# Designing a minibinder for bacterial tRNA-specific adenosine deaminase

Target sequence: MEKPDHQHFMKEAIKQAVTALEKGEVPVGAVVVWKNKIVARAYNQMEMLRDPTAHAEMIALTQASETLAGMEEAKAEIPVKRNNQTPDHRGSLEGATLYVTLEPCPMCAGALVMTKCENLVYGARDPKAGACHSLYHITDDERLNHRVKVTGGVMAEDAKFLLGEFFKSLRKDRR

Starting binder sequence: MNFYDVYKAVKKYKDDEDRINGVREVIKDDSPEDIENQIKFVERVNEFMGSDDYDIIIRILKELLEEKRKEEAQ

Computed backbone of the complex, before any changes:
């Protein structure tokens, strides 16, 4: 198995976090990678959508499932395909890696398990809500029917920088 | 200062003088230290983005910082 370039894909997630920042959102960004290709890009949209569950991870995982399902529909016109590198076209994210700038919360960690995402790579830890290391180990809890391979700390200082400056700016703007 | 408000002011206009005036209004209550910190923040962000928009923001903030320093010196 080739080693993925975690820094390359985390940089893409960081660019999504900056896009969130440009829109006044908490700067969390995510990309989903499958077979070394980005199949989803998303950023936090909680304020824009008025939806507290509109986390970058949730949007990215939903987009990735739709994209991979669409690829399978297109392949229905093609006779033969390689066997074990074809994902489950009904929303399964087997073989996919989620890159996200902040450690997933319990909701998003559960979504990673439910979609059978193979790998999680996150940037900064979330000591208040992180469910992949900090508070809980939902993504690799052996009692669940799927275990996600977890790598943390990739470009963590850059991810922390964006978050820290955003929240510092909010404190000055509160009136 | 909120980065979003500065970014939005720059994106709202095409003319440089309008952009400067927009940003001036956003930062009118900010101290020189606040503006200095925002410049450093945008410079760090631009290392990832490499965008002409961020170059414009940095230039405008530096110009306005100089204005505020001159006002304090008088």
């Amino acid at each position: 198995m080739e080693k993925p370039d975690h820094q390359h894909f985390m940089k893409e997630a960081i660019k999504q976090a900056v896009t969130a920042l440009e829109k006044g959102e908490v700067p969390v960004g995510a990309v989903v990678v499958w077979k070394n290709k980005i199949v989803a890009r998303a950023y936090n949209q909680m304020e824009m959508l008025r939806d507290p569950t509109a986390h970058a991870e949730m949007i990215a995982l939903t987009q990735a499932s739709e994209t991979l399902a669409g690829m399978e529909e297109a392949k229905a016109e093609i006779p033969v395909k390689r066997n074990n590198q074809t994902p489950d076209h009904r929303g399964s994210l087997e073989g996919a890696t989620l890159y996200v700038t902040l450690e997933p919360c319990p909701m998003c960690a559960g979504a990673l398990v439910m979609t059978k995402c193979e790998n999680l790579v996150y940037g900064a830890r979330d000591p208040k809500a992180g469910a992949c290391h900090s508070l809980y180990h939902i993504t690799d809890d052996e009692r669940l029917n799927h275990r996600v391979k977890v790598t943390g700390g990739v470009m963590a200082e850059d991810a922390k920088f964006l978050l820290g400056e955003f929240f510092k700016s909010l404190r000055k703007d509160r009136r | 200062m909120n980065f979003y408000d500065v970014y939005k002011a720059v994106k709202k206009y095409k003319d440089d003088e309008d952009r400067i005036n927009g940003v001036r209004e956003v930062i009118k209550d900010d101290s020189p230290e606040d503006i200095e910190n925002q410049i450093k923040f945008v410079e760090r962000v631009n290392e990832f983005m490499g965008s002409d928009d961020y170059d414009i923001i940095i230039r405008i903030l530096k110009e306005l910082l100089e204005e505020k320093r001159k006002e304090e010196a008088q």

All structures here are modeled, so every effect on binding is a prediction rather than a measurement.

## Round 1: histidine in place of Tyr4, asparagine in place of Tyr7, isoleucine in place of Val45, tryptophan in place of Tyr54

What happens when the binder trades three tyrosines and enlarges a valine?

Prediction: The replacements are expected to hurt greatly, so the starting design remains the baseline. His4 gains hydrogen bonds to the target's backbone, and Ile45 reaches target Leu162. However, Asn7 and Trp54 lose the tyrosines' hydrogen bonds to target Glu22, and Asn7 hardly reaches it. Those losses may outweigh the gains.

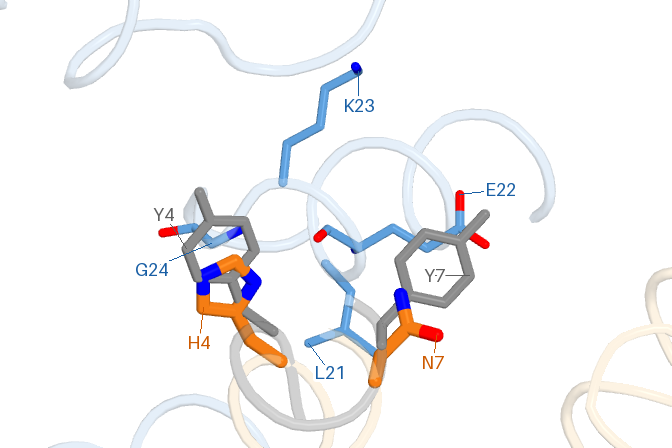
Histidine in place of Tyr4 and asparagine in place of Tyr7 near target Leu21 to Gly24, with old side chains gray, new ones orange and target residues blue. Only one of the repeated predictions is pictured each time, with dashes for its possible hydrogen bonds; the description keeps to bonds found in a majority of the models.

## Round 2: histidine in place of Phe3, phenylalanine in place of Tyr7

How does the binder's first helix fare with different rings?

Prediction: The calculation disfavors the pair. Phe3 rests against target Leu21 and Glu22, whereas the more polar histidine meets target Glu165 instead. Phe7 packs against the target but has no hydroxyl to offer Glu22. Either change could be responsible.

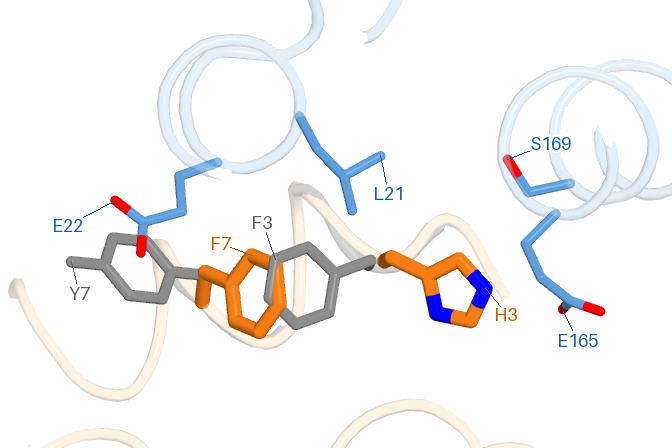
Histidine in place of Phe3 and phenylalanine in place of Tyr7, with target Leu21, Glu22 and Glu165.

## Round 3: methionine in place of Tyr7, leucine in place of Phe41

What if aliphatic side chains replace rings in the first and third helices?

Prediction: The effect is negative. Met7 touches target Glu22 without a hydrogen bond. Leu41 keeps target Phe161 and Glu165 but loses Leu21 and Leu162. The cost cannot be assigned to either replacement alone.

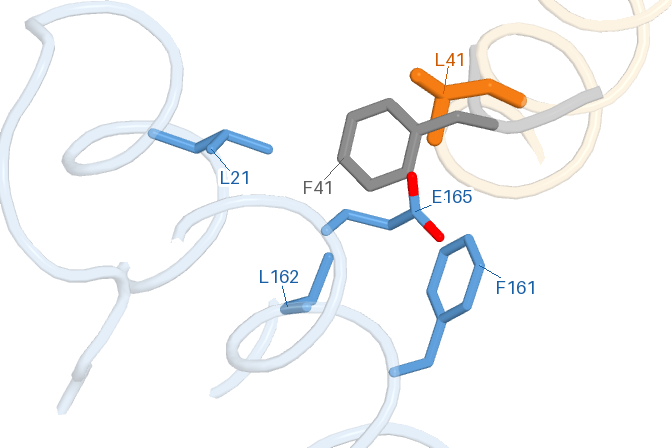
Leucine in place of Phe41, with target Leu21, Phe161, Leu162 and Glu165.

## Round 4: glycine in place of Asn2, tyrosine in place of Phe41, histidine in place of Phe48, asparagine in place of Tyr54

What follows from more polar rings in the third helix, with smaller residues elsewhere?

Prediction: This set is expected to be very damaging, and the model finds no reliable binding arrangement. In the baseline, Phe41 and Phe48 cover greasy target residues, including Leu21 and Ile14 respectively. Polar groups may suit that surface poorly, and Tyr54's link to target Glu22 is also removed.

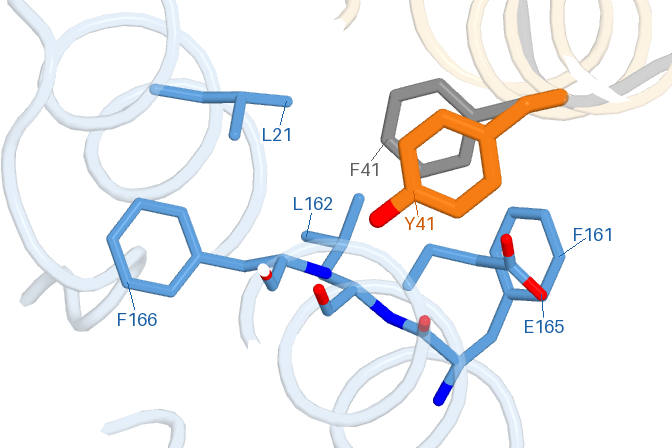
Tyrosine in place of Phe41, overlaid on the earlier pose, near target Leu21, Phe161 and Leu162.

## Round 5: tryptophan in place of Met49, lysine in place of Tyr54

How do a bulky loop residue and a positive charge in the fourth helix fare?

Prediction: The variant is far inferior by the score and cannot be placed with confidence. Met49 lies against target Lys15 and Val18, where tryptophan may be too large. Lysine could in principle pair with target Glu22, but it lacks Tyr54's flat packing surface.

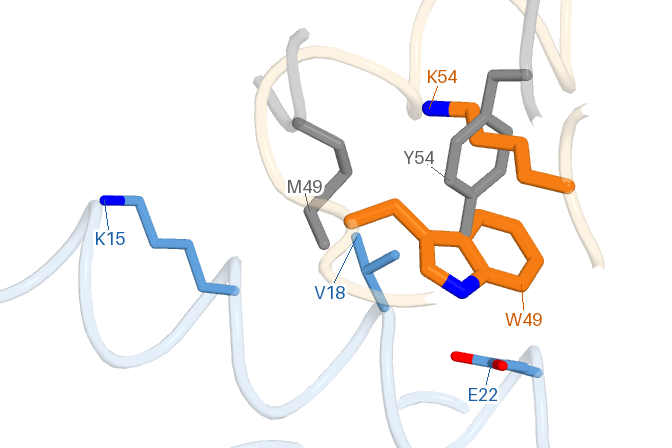
Tryptophan in place of Met49 and lysine in place of Tyr54, with target Lys15, Val18 and Glu22.

## Round 6: tyrosine in place of Met1, aspartate in place of Asn2, glutamine in place of Phe3, alanine in place of Tyr54

What does a rewritten N-terminus do alongside a shorter residue 54?

Prediction: The effect is strongly negative, again with no trustworthy pose. Phe3 and Tyr54 both pack against target Glu22, so removing both rings plausibly undermines that site.

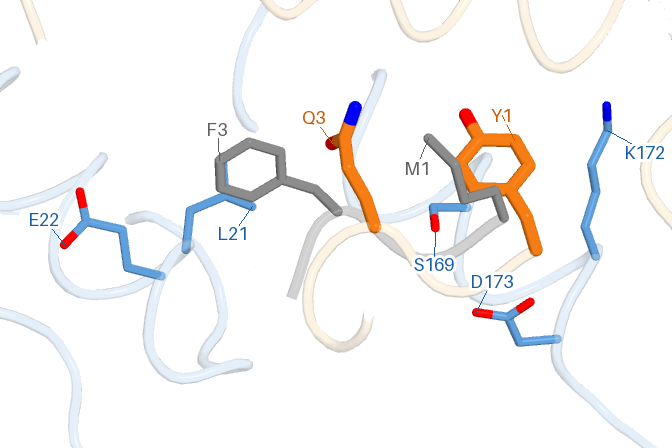
Tyrosine in place of Met1 and glutamine in place of Phe3, overlaid on the earlier pose, near target Leu21, Glu22 and Ser169.

## Round 7: tyrosine in place of Phe3, leucine in place of Tyr4, glycine in place of Asp34, glutamate in place of Phe41

What happens when a negative charge moves along the third helix and two N-terminal rings change?

Prediction: The calculation strongly disfavors this set, and the binder shifts position. Glu41 pairs with target Lys168 but sits near the like charge of Glu165. Gly34 gives up a salt bridge to target Lys172, Tyr3 leaves target Glu22, and Leu4 only grazes the surface.

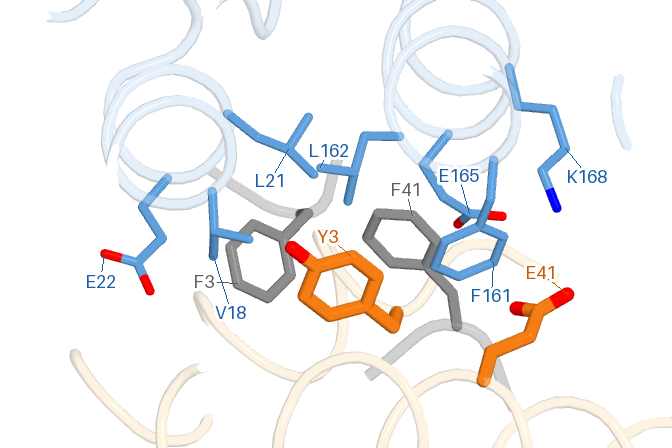
Glutamate in place of Phe41 and tyrosine in place of Phe3, with target Leu21, Glu22, Glu165 and Lys168.

## Round 8: glutamate in place of Asp16, valine in place of Phe41, lysine in place of Glu43, lysine in place of Met49

How does the binder fare with two new lysines, a longer acid and a smaller residue 41?

Prediction: The combination is expected to help and becomes the baseline. Lys49 keeps methionine's contact with target Val18 while adding a hydrogen bond to Thr19 and a salt bridge to Glu22. Its greasy stem and charged tip seem well matched here.

Val41 touches less of the target than phenylalanine does, but the binder's Phe48 now reaches target Val18, Phe161 and Leu162. Glu16 and Lys43 make no lasting contact. Lys49 is a plausible contributor, though it is not tested alone.

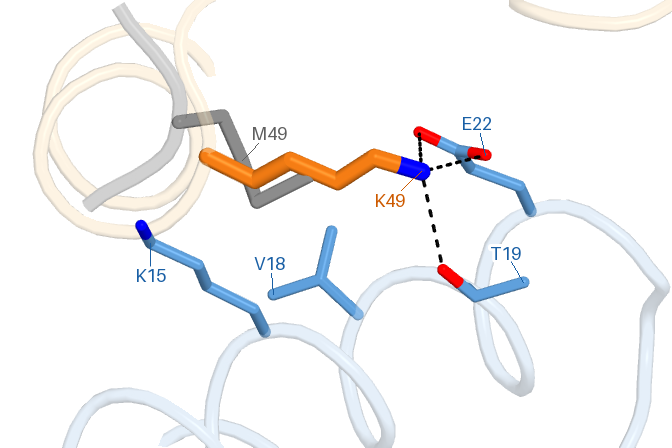
Lysine in place of Met49, with target Lys15, Val18, Thr19 and Glu22.

## Round 9: histidine in place of Tyr4, lysine in place of Arg69

What does a smaller ring in the first helix do, paired with a like-for-like swap in the fourth?

Prediction: The pair is advantageous, and both replacements join the baseline. Tyr4 simply packs where a target helix ends, while His4 hydrogen-bonds to the backbone of target Glu22 and Gly24. Helix ends often expose backbone groups to such partners. Residue 69 stays off the interface, so His4 is the likelier cause, suggesting that round 1 suffered from its other replacements.

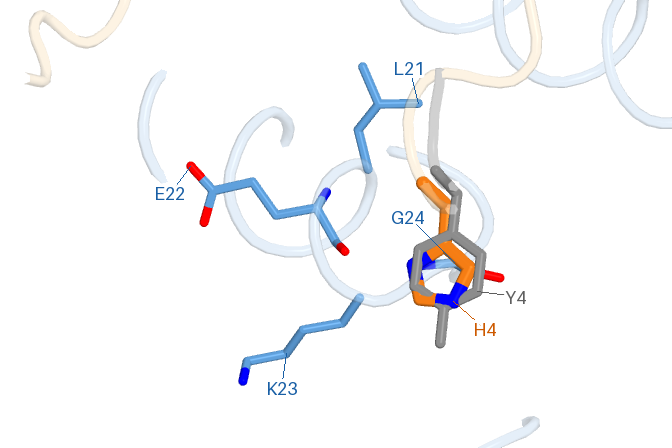
Histidine in place of Tyr4, with target Leu21 to Gly24.

## Round 10: tyrosine in place of Asp30, glutamine in place of Arg44

What if two charged residues, in a loop and the third helix, become neutral?

Prediction: The variant is inferior by the score. Tyr30 packs against target Lys172 but removes a complementary charge nearby. Gln44 keeps target Phe161 and loses the salt bridge to Asp158. Either lost charge might matter.

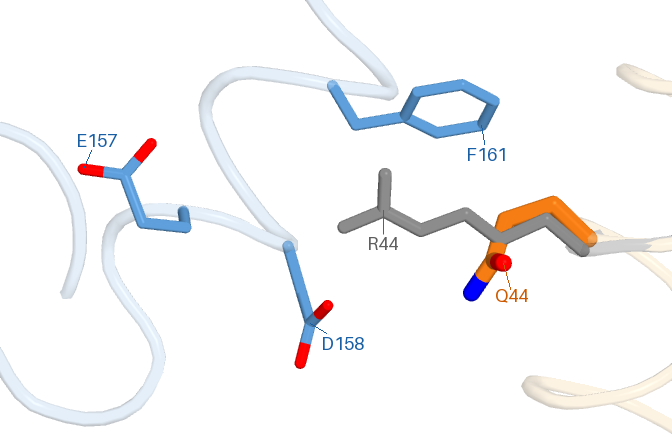
Glutamine in place of Arg44, with target Glu157, Asp158 and Phe161.

## Round 11: tyrosine in place of His4, arginine in place of Lys49

How does the original ring fare alongside a larger positive group?

Prediction: These replacements are expected to hurt. Arg49 preserves lysine's contacts and adds a hydrogen bond to the backbone of target Lys15. Tyr4 forfeits histidine's backbone hydrogen bonds, which, given round 9, is the more likely cost.

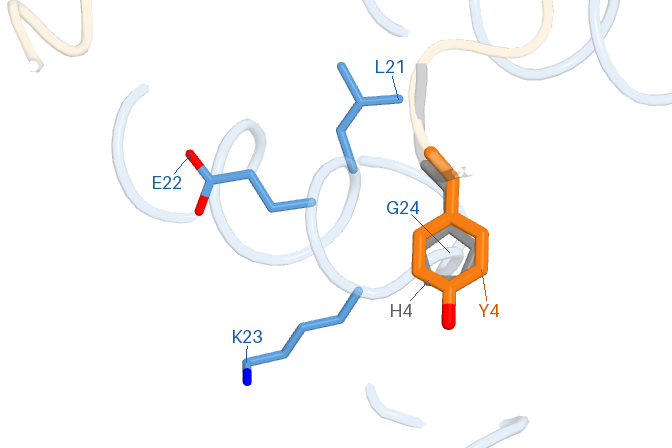
Tyrosine in place of His4, with target Leu21 to Gly24.

## Round 12: leucine in place of Phe3, tyrosine in place of His4, arginine in place of Lys49, asparagine in place of Glu72

What happens when changes near both ends of the binder join that same pair?

Prediction: The set is highly damaging. Tyr4 again lacks the backbone bonds, Leu3 touches only target Leu21, and the binder's Phe48 loses target Val18, Phe161 and Leu162. Since residue 72 makes no stable contact, losing the ring at position 3 may explain the steeper decline.

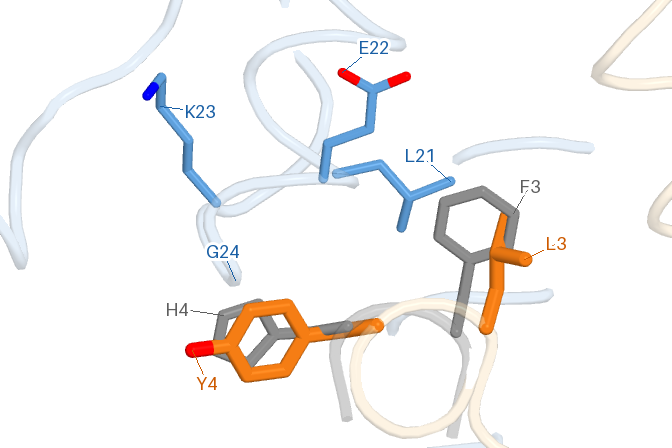
Tyrosine in place of His4 and leucine in place of Phe3, with target Leu21 to Gly24.

## Round 13: serine in place of Arg44, alanine in place of Val45

What comes of shortening two neighbors in the third helix?

Prediction: The pair is tolerated, scoring about level with the baseline, which stays unchanged. Ser44 still touches target Phe161, and Ala45 still touches target Val18. The salt bridge to target Asp158 disappears, so it seems dispensable here, and its loss may not explain round 10.

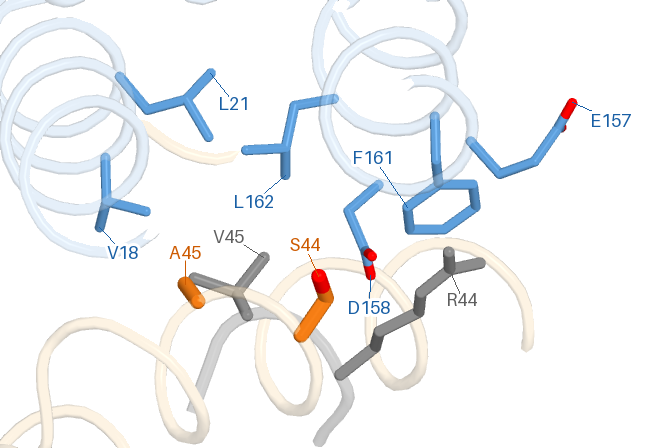
Serine in place of Arg44 and alanine in place of Val45, with target Val18, Asp158 and Phe161.

## Round 14: methionine in place of His4, lysine in place of Tyr7, valine in place of Phe48, serine in place of Lys49

How does the binder fare with three rings exchanged and a shorter loop residue?

Prediction: The effect is severely negative, and no dependable pose emerges. Valine probably cannot cover Phe48's broad hydrophobic patch, and serine is too short to copy Lys49's reach to target Glu22. His4's hydrogen-bonding ring goes too, so the cause may be shared.

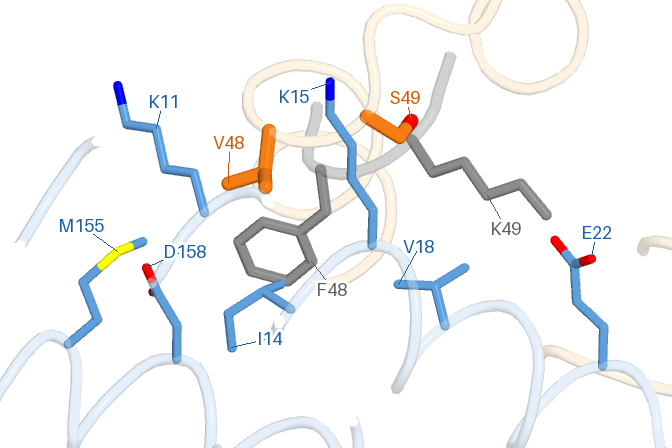
Valine in place of Phe48 and serine in place of Lys49, with target Ile14, Val18, Glu22 and Asp158.

## Round 15: asparagine in place of Tyr7, tryptophan in place of Val41

What if the first helix gives up a ring and the third gains one?

Prediction: The calculation heavily disfavors the exchange. Trp41 adds contact with target Leu21, but Asn7 scarcely meets target Glu22, and the binder's His4 loses its bond to target Gly24. Asn7 also appears in round 1, which casts suspicion on it without clearing tryptophan.

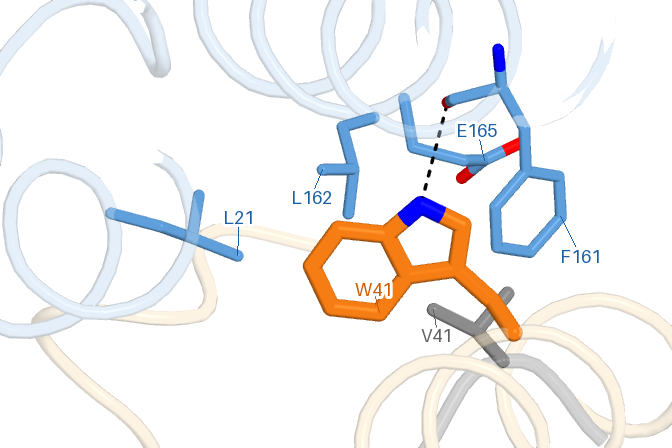
Tryptophan in place of Val41, with target Leu21, Phe161, Leu162 and Glu165.

## Round 16: leucine in place of Val45, arginine in place of Lys68

What does a longer hydrophobic residue in the third helix do, alongside a like-for-like swap in the fourth?

Prediction: The pair is superior by the score, and both replacements are kept. Residue 45 trades target Val18 for Leu21, while the binder's Tyr54 gains contact with Val18. Arg68 has no lasting target contact, so fuller hydrophobic packing is the likely explanation.

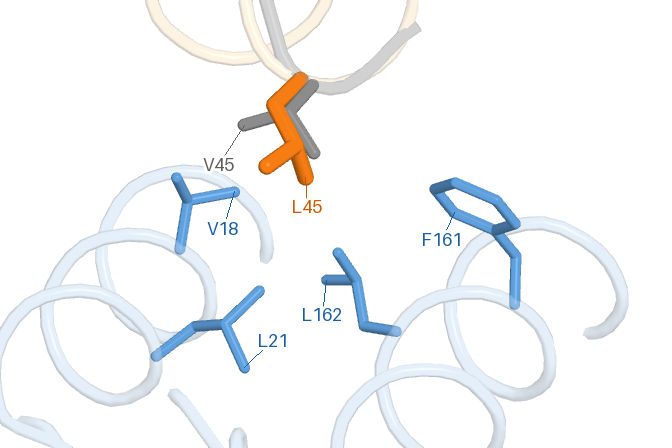
Leucine in place of Val45, with target Val18, Leu21, Phe161 and Leu162.

## What the predictions favor

The best design combines the replacements from rounds 8, 9 and 16. It is far superior to the start by the score, with a confidently predicted interface.

Final binder sequence: MNFHDVYKAVKKYKDEEDRINGVREVIKDDSPEDIENQIKVVKRLNEFKGSDDYDIIIRILKELLEERKKEEAQ

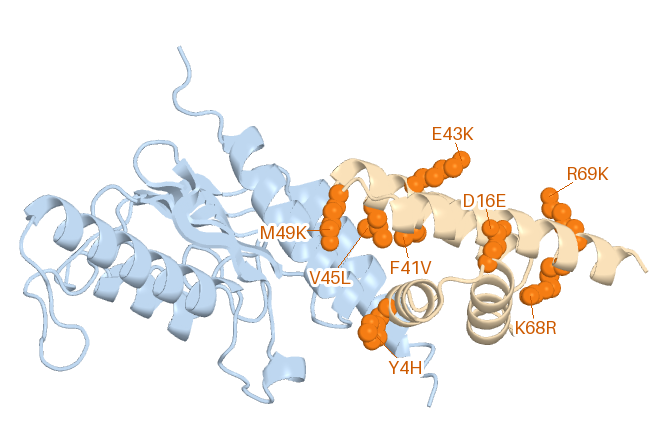
The final complex, with the target pale blue, the binder pale orange and side chains that differ from the start as orange spheres.

Around target Glu22, the predictions favor rings at binder positions 3, 7 and 54, a lysine at 49 for a salt bridge, and a histidine at 4 to bond with the backbone. Every variant that replaces Phe3, Tyr7 or Tyr54 scores worse, although always with other changes present.

On the target's hydrophobic surface of Ile14, Val18, Leu21, Phe161 and Leu162, they favor a broad ring at binder position 48, leucine at 45 and a compact valine at 41. The salt bridge from binder Arg44 appears less important. The predictions argue against combinations that put polar or acidic groups on this surface, or that strip the rings from around target Glu22.